# Fitting a helical minibinder to a DUF4453 protein

How can a small protein cover a surface of oily side chains while satisfying the polar groups among them? The target, a DUF4453 domain-containing protein from Hyphomicrobiales, poses this problem with a leucine-rich helical stretch and strands that mix aliphatic, aromatic and hydrogen-bonding residues.

Target sequence: MFALRKILAVTFLATVSFGWPAMATGAPKLSPLKFSKECSDYNGETPSFCTITESSLKEIPAGTKVLYYGPVLSSPLFTSSSVVLAVGPGDSAIGYCIVYDVAKPPTGHCAFSAGSGTLAGFQAILNVTVDDKQIWHWEGGYLLAAAK

The binder has 94 residues in three helices.

Starting design: SEEELKRLEKKANELFAKIISLARAMVMIRKTLAKKEKEARGEEVEEDENPSELEKEFKAMSIEELLKLKEEVAIEFMKLAIEFAKTEKEIKEQ

This is the structural model for those sequences.
């Protein structure tokens, strides 16, 4: 509980920028983001991956691999993992995904907070669903800082 | 109304920032756990050159404490992400 408060609030650490500047200083509305992905190469172990088949964002084109890292945390309520969107060498974004296994069909969320290369400053929150053809749909909003 | 829309947009922005922070923390916690497990096996571990204050705090925690924190962060992420989705739906209905 104490460390969780520090993760959520940083004003007690006077020198640390809270996520304020991007959101409070006239930050734009989130831009729409949609992916479709297929997961025929996903097995719940490392390494395994899904492949983006459709994308509304050119920086993350179809063919991009969705890599699942490290131990999958499973419980009666959910399964979760760290995830990388691997566009290419030096162009990636790191995130966290959670799937609510209690829902039928499953639903979930992903959030991305660290990007590199063309994805520098990429942040996104996505709702996760799956259809009866086993295509996974990620839909939500993103911010992308200008690449440097 | 415009007042309600502004309130909802402020709420959504605050939720977005918190959810991003939780996702970032989860990545750090998982990296720290992997390093501690390597050290426990006597394996060589790469050092971070410029660790954040939060990364330093996680390094000071035991594996058992980090596993408990990982679960708490996952639960809080779930709660806030669901609330964010509800807030976005309400904004669309305005």
């Amino acid at each position: 509980m104490f460390a969780l408060r520090k993760i959520l609030a940083v004003t007690f650490l006077a020198t640390v920028s809270f996520g304020w500047p991007a959101m409070a200083t006239g930050a734009p509305k989130l831009s729409p983001l949609k992916f479709s992905k297929e997961c025929s190469d996903y097995n719940g172990e490392t390494p395994s991956f899904c492949t983006i088949t459709e994308s509304s964002l050119k920086e993350i084109p179809a063919g991009t691999k969705v890599l699942y890292y490290g131990p999958v945390l499973s419980s009666p309520l959910f399964t979760s993992s760290s995830v990388v969107l691997a566009v290419g060498p030096g162009d990636s974004a790191i995130g966290y995904c959670i799937v609510y296994d209690v829902a039928k069909p499953p639903t979930g969320h992903c959030a991305f907070s660290a990007g590199s290369g063309t994805l520098a400053g990429f942040q996104a929150i996505l709702n996760v669903t799956v259809d009866d053809k086993q295509i996974w749909h990620w839909e939500g909003g993103y911010l992308l800082a200008a690449a440097k | 109304s415009e007042e309600e829309l502004k309130r909802l947009e402020k709420k959504a922005n605050e939720l977005f920032a918190k959810i991003i922070s939780l996702a970032r923390a989860m990545v750090m916690i998982r990296k720290t756990l992997a390093k501690k497990e390597k050290e426990a096996r006597g394996e060589e571990v790469e050092e971070d050159e410029n660790p954040s204050e939060l990364e330093k705090e996680f390094k000071a925690m035991s594996i058992e404490e980090l596993l408990k924190l990982k679960e708490e962060v996952a639960i809080e992420f779930m709660k806030l992400a669901i609330e964010f989705a509800k807030t976005e739906k309400e904004i669309k209905e305005q």

All structures and binding effects here come from prediction, and none from measurement. Each round applies its swaps to the best design so far and is judged against it.

## Round 1: S21→A

Binder S21, on helix 1, only grazes target I7. What happens if it loses its hydroxyl?

Result: The calculation shows no clear preference. Alanine rests against target T11 without evident benefit, and the starting design stays.

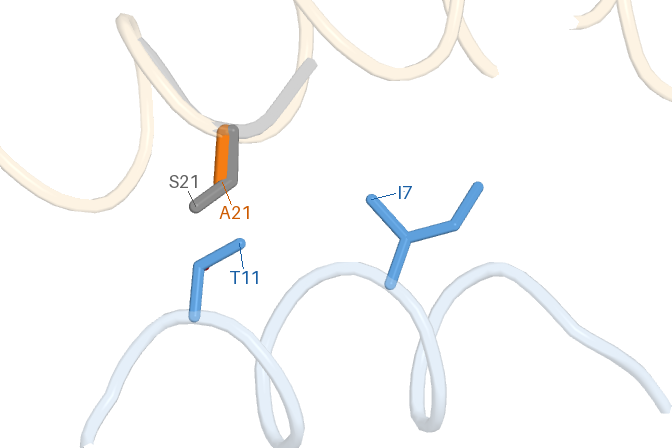
S21→A near target I7 and T11, with the old side chain gray, the new one orange and target residues blue. Here and below, any dashes link polar atoms that lie close in one sampled model; a bond that most other predictions lack is treated as absent in the text.

## Round 2: A23→R/A74→I/A81→E

Binder A23 on helix 1 meets target A111, while A74 and A81 on helix 3 meet target F78 and H109. How do larger side chains fare here?

Result: They are strongly disfavored by the calculation, which finds no reliable binding arrangement, and are dropped. Crowding or buried charge could be responsible, but no single swap can be blamed.

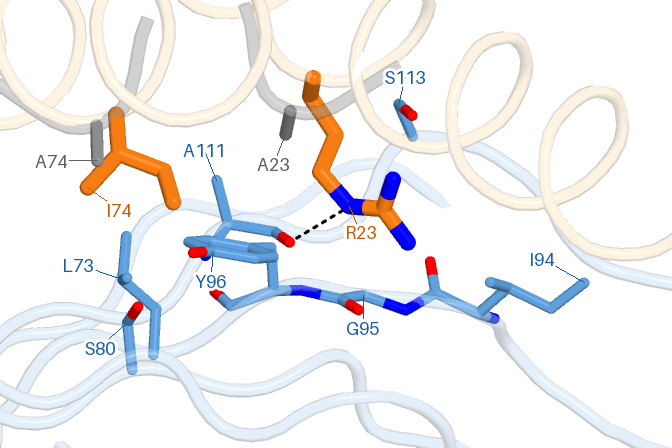
A23→R and A74→I among target L73, I94, Y96 and A111.

## Round 3: E9→A

Binder E9, on helix 1, has no lasting contact with the target. Does replacing it with alanine matter?

Result: The variant underperforms by a wide margin in silico and cannot be placed on the target with confidence. The contacts do not explain this, and E9 stays.

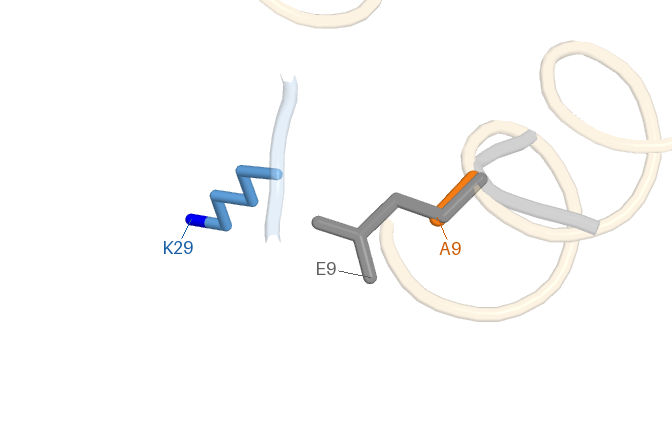
E9→A overlaid on the earlier design's pose, with target K29.

## Round 4: R30→N

On helix 1, binder R30 hydrogen-bonds to target S82 and the backbone of P71, and leans on target S81. What does a shorter, neutral amide do here?

Result: It is predicted to stabilize the complex greatly, and this becomes the best design so far. N30 keeps the bond to target S82 and lies against P71, whose backbone now bonds to binder K70. Binder V27 gains target G95, while binder I82 loses target Y100. Asparagine probably suits this polar patch by supplying a hydrogen bond without arginine's bulk and charge.

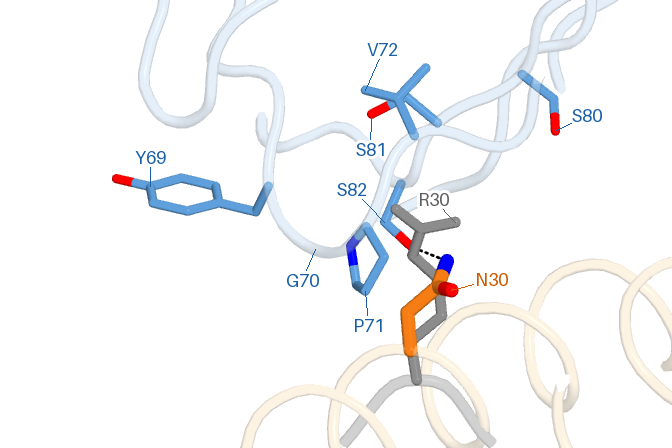
R30→N beside target P71, S81 and S82.

## Round 5: F58→L

Binder F58, on helix 2, sits against target I7. Can leucine stand in for the ring?

Result: The swap is expected to hurt, so F58 stays. Leucine finds no steady partner, and binder K18, S21 and E72 lose target L8, T11 and M1, respectively. The ring's longer reach may help hold the target's helical stretch in place.

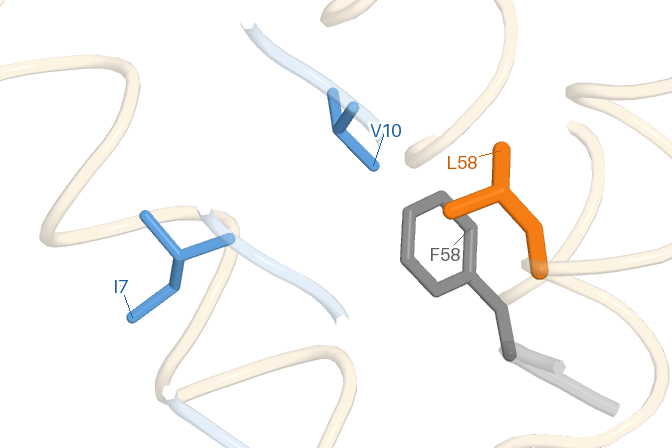
F58→L with target I7 and V10.

## Round 6: F16→M/K18→W/I20→L

On helix 1, binder F16 touches target L30, Q123, I125 and L143, K18 touches target L8, and I20 touches target S113 and Q123. What comes of a different set of hydrophobic shapes?

Result: The calculation heavily disfavors the trio, which is discarded. M16 keeps only target L30 and I125, W18 moves to target T11, A14 and T15, and L20 meets target Q123 and I125. Despite gains elsewhere, binder L22 and A25 lose target L8 and I7. The lost ring or the shifted helix packing may be responsible, but the effects cannot be separated.

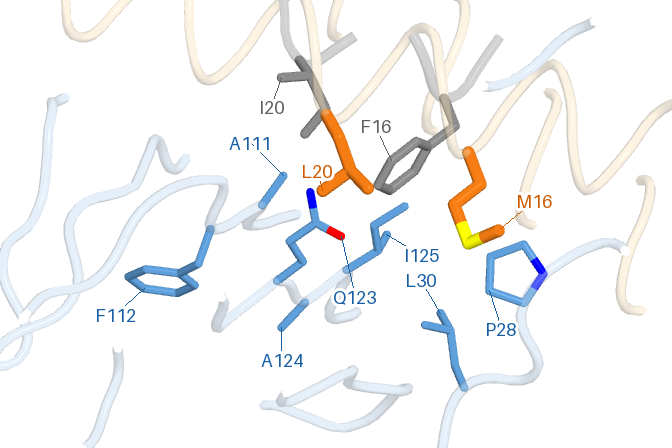
I20→L and F16→M near target L30, Q123 and I125.

## Round 7: L22→Q/E71→S/I82→K

Binder L22 on helix 1 lies against target L8, while E71 and I82 on helix 3 just brush target L73 and H109. How does the interface take three polar replacements?

Result: They are predicted to destabilize the complex severely and are left behind. S71 still brushes target L73, but Q22 and K82 have no steady partners, and other packing on target K6, I7 and L8 disappears. An amide probably makes a poor neighbor for that oily helix, though L22→Q is not tested alone.

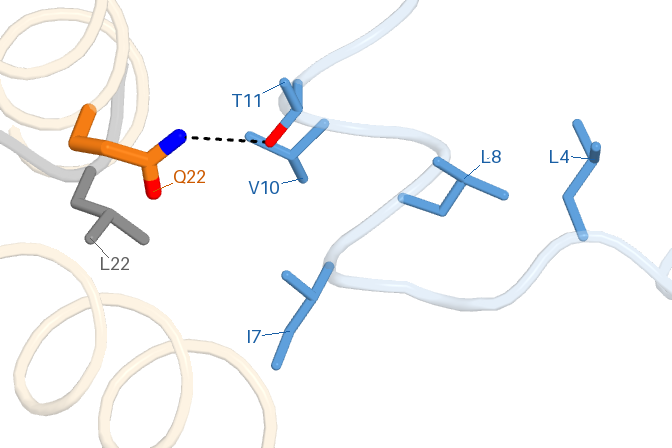
L22→Q facing target L4, I7, L8 and T11.

## Round 8: E57→D

Binder E57, on helix 2, lies along target K6 and forms a salt bridge with it. Does the length of the acid matter?

Result: The two designs run about level in silico, and E57 is retained. Aspartate keeps both interactions, perhaps because lysine can flex to meet it, although binder F16 loses target Q123.

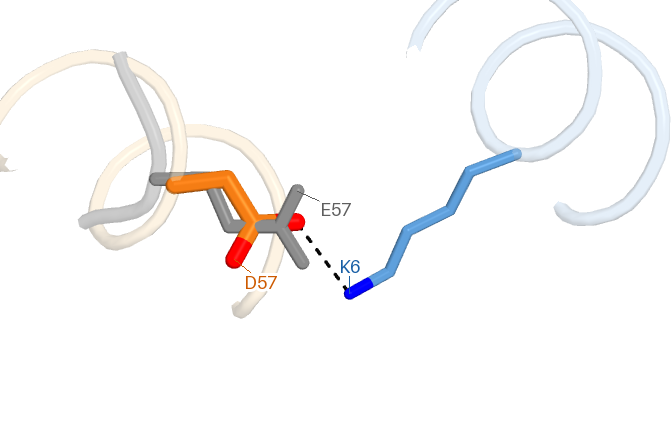
E57→D next to target K6.

## Round 9: A23→G

Binder A23 sets its methyl group against target A111. What is one methyl worth?

Result: Removing it is expected to hurt a great deal, so alanine stays. Glycine merely skims target Y96, and binder I20 loses target Q123. The swap probably leaves a gap, and glycine's flexibility may also loosen helix 1.

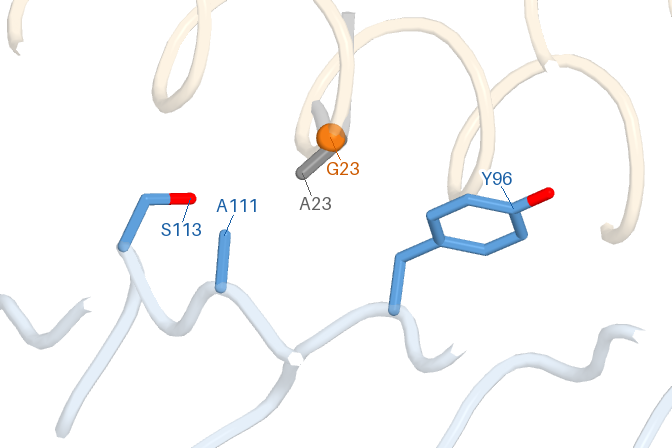
A23→G with target Y96, A111 and S113.

## Round 10: F16→L/I20→T/E71→D

Binder F16 and I20 together cover target L30, S113, Q123, I125 and L143, while E71 grazes target L73. What if all three shrink?

Result: The variant underperforms badly in silico, with no dependable placement, and is set aside. Reduced hydrophobic cover is a plausible cause, consistent with round 6, though neither round isolates a position.

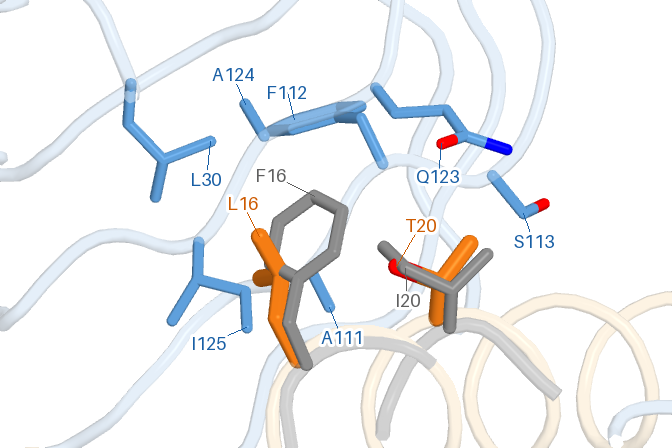
F16→L and I20→T overlaid on the earlier design's pose, near target L30, S113, Q123 and I125.

## Round 11: F77→L

From helix 3, binder F77 spans target Y96, I98, H109 and A111. How does a smaller hydrophobic side chain compare?

Result: Leucine is strongly disfavored by the calculation, and F77 remains. L77 reaches only target I98. Binder K70 picks up target Y96, but binder K18 and V27 lose target L8 and G95. A broad, flat ring seems to bridge these strands in a way leucine cannot.

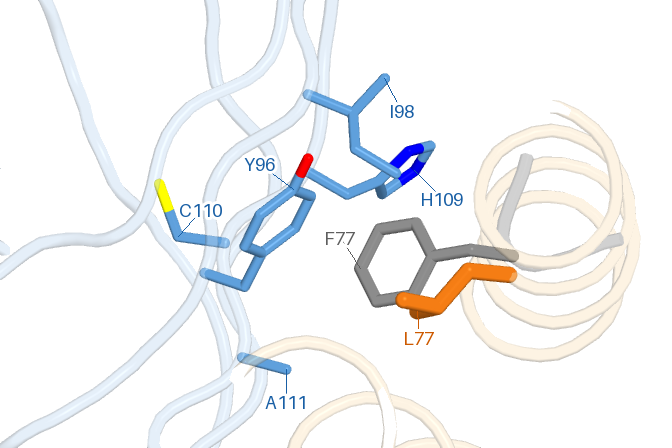
F77→L against target Y96, I98, H109 and A111.

## Round 12: E72→K

Binder E72, on helix 3, hydrogen-bonds to the backbone of target M1. What follows from reversing its charge?

Result: Predicted stability hardly changes, and the swap is not adopted. K72 has no steady partner, and some packing on target K6, I7 and L8 goes too. A bond to a potentially mobile chain end may be worth little.

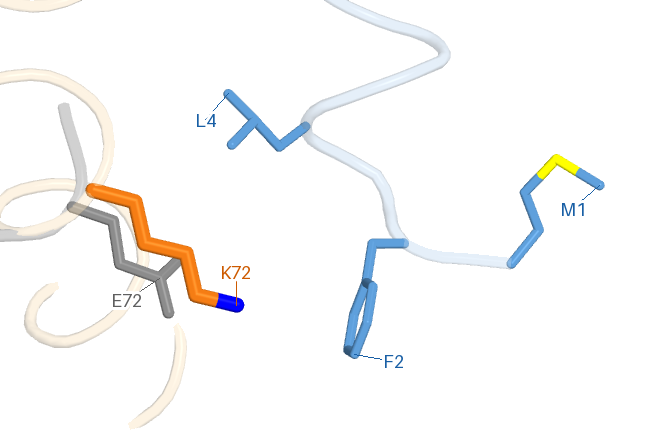
E72→K near target M1, F2 and L4.

## Round 13: E76→A

Binder E76, also on helix 3, rests on target L4. What does trimming it do?

Result: It is expected neither to help nor to hurt appreciably, so E76 stays. Alanine lets go of target L4, and the binder trades contacts with target L8 and T11 for others with V10, L13 and F18. These changes may roughly cancel.

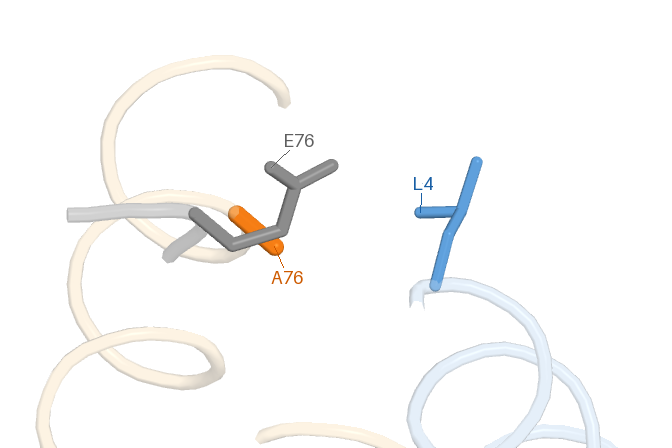
E76→A beside target L4.

## Round 14: R24→Q/V27→A/K31→Y

On helix 1, binder R24 lightly touches target T11, S113 and Q123, V27 sits on target I94 and G95, and K31 has no regular partner. How do an amide, a methyl and a ring do in their places?

Result: The calculation rates the designs about equal, and none of the swaps carries forward. Q24 hydrogen-bonds to target S113, A27 makes only glancing contacts, and Y31 remains unengaged. The new bond might offset the lost packing.

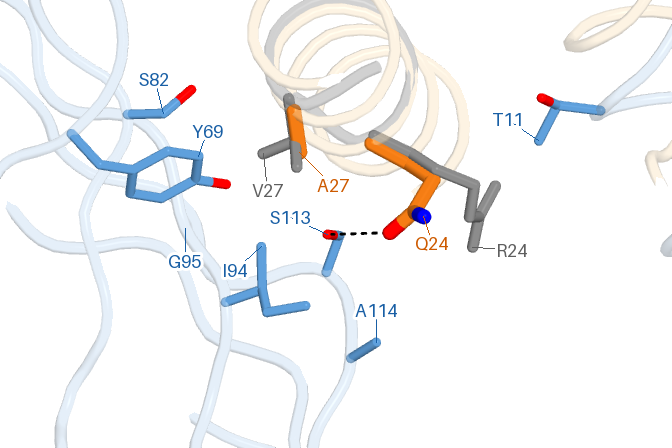
V27→A and R24→Q with target I94, G95 and S113.

## Round 15: I19→V/K70→R/V73→T

Binder I19 on helix 1 touches target I125. On helix 3, K70 meets target L73 and bonds to the backbone of target P71, while V73 grazes target L4 and I7. What do three modest swaps add up to?

Result: The variant outperforms the best design so far in silico and replaces it. V19 keeps target I125, R70 keeps target L73 without the backbone bond, and T73 settles against target L4. Binder F16 and I82 gain target A124 and Y100, while binder E72 and F77 lose target M1 and H109. The helices may seat more snugly, but the credit belongs to the set.

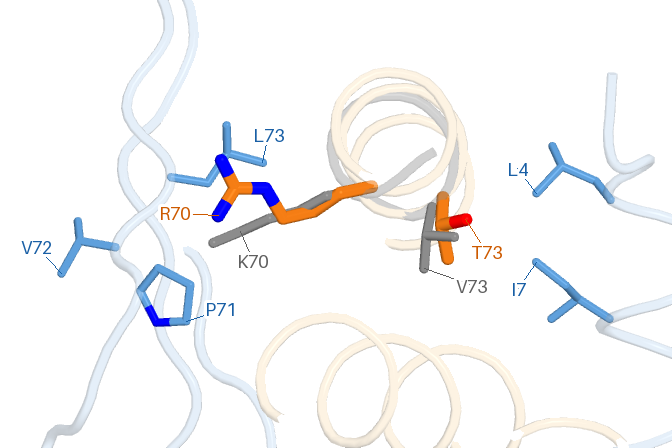
K70→R and V73→T near target L4, I7, P71 and L73.

## The resulting design

The overall best carries I19→V/R30→N/K70→R/V73→T. It far outperforms the start in silico, and its interface is predicted with confidence.

Final design: SEEELKRLEKKANELFAKVISLARAMVMINKTLAKKEKEARGEEVEEDENPSELEKEFKAMSIEELLKLREETAIEFMKLAIEFAKTEKEIKEQ

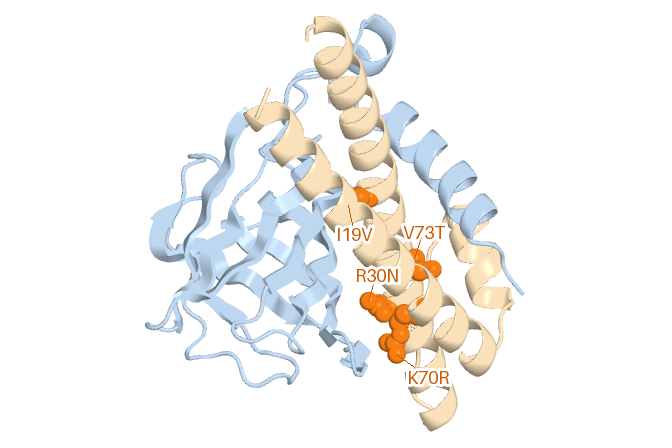
The whole final complex, with the target pale blue, the binder pale orange and side chains that differ from the start as orange spheres.

## What does this target want from a binder?

The predictions favor closely fitted hydrophobic cover for the target's strands. The clearest cases are an aromatic ring at binder position 77, over target Y96, I98 and A111, and alanine at binder position 23, against target A111. Binder F16 and I20, and the small A74 and A81, also look worth keeping, though that evidence comes from combined swaps.

Along the target's helical stretch, the calculation prefers phenylalanine to leucine at binder position 58, and probably a hydrophobic residue at 22. Either acid serves at 57, opposite target K6. At the polar patch around target P71 and S82, compact asparagine is strongly favored over arginine at binder position 30. Binder V19, R70 and T73 are favored as a group, while positions 21, 72 and 76 tolerate the swaps tried.

The predictions argue against shrinking the interface rings, placing glycine at 23, loading the contact alanines with bulk and charge all at once, or trimming binder E9 to alanine just because it has no steady partner on the target.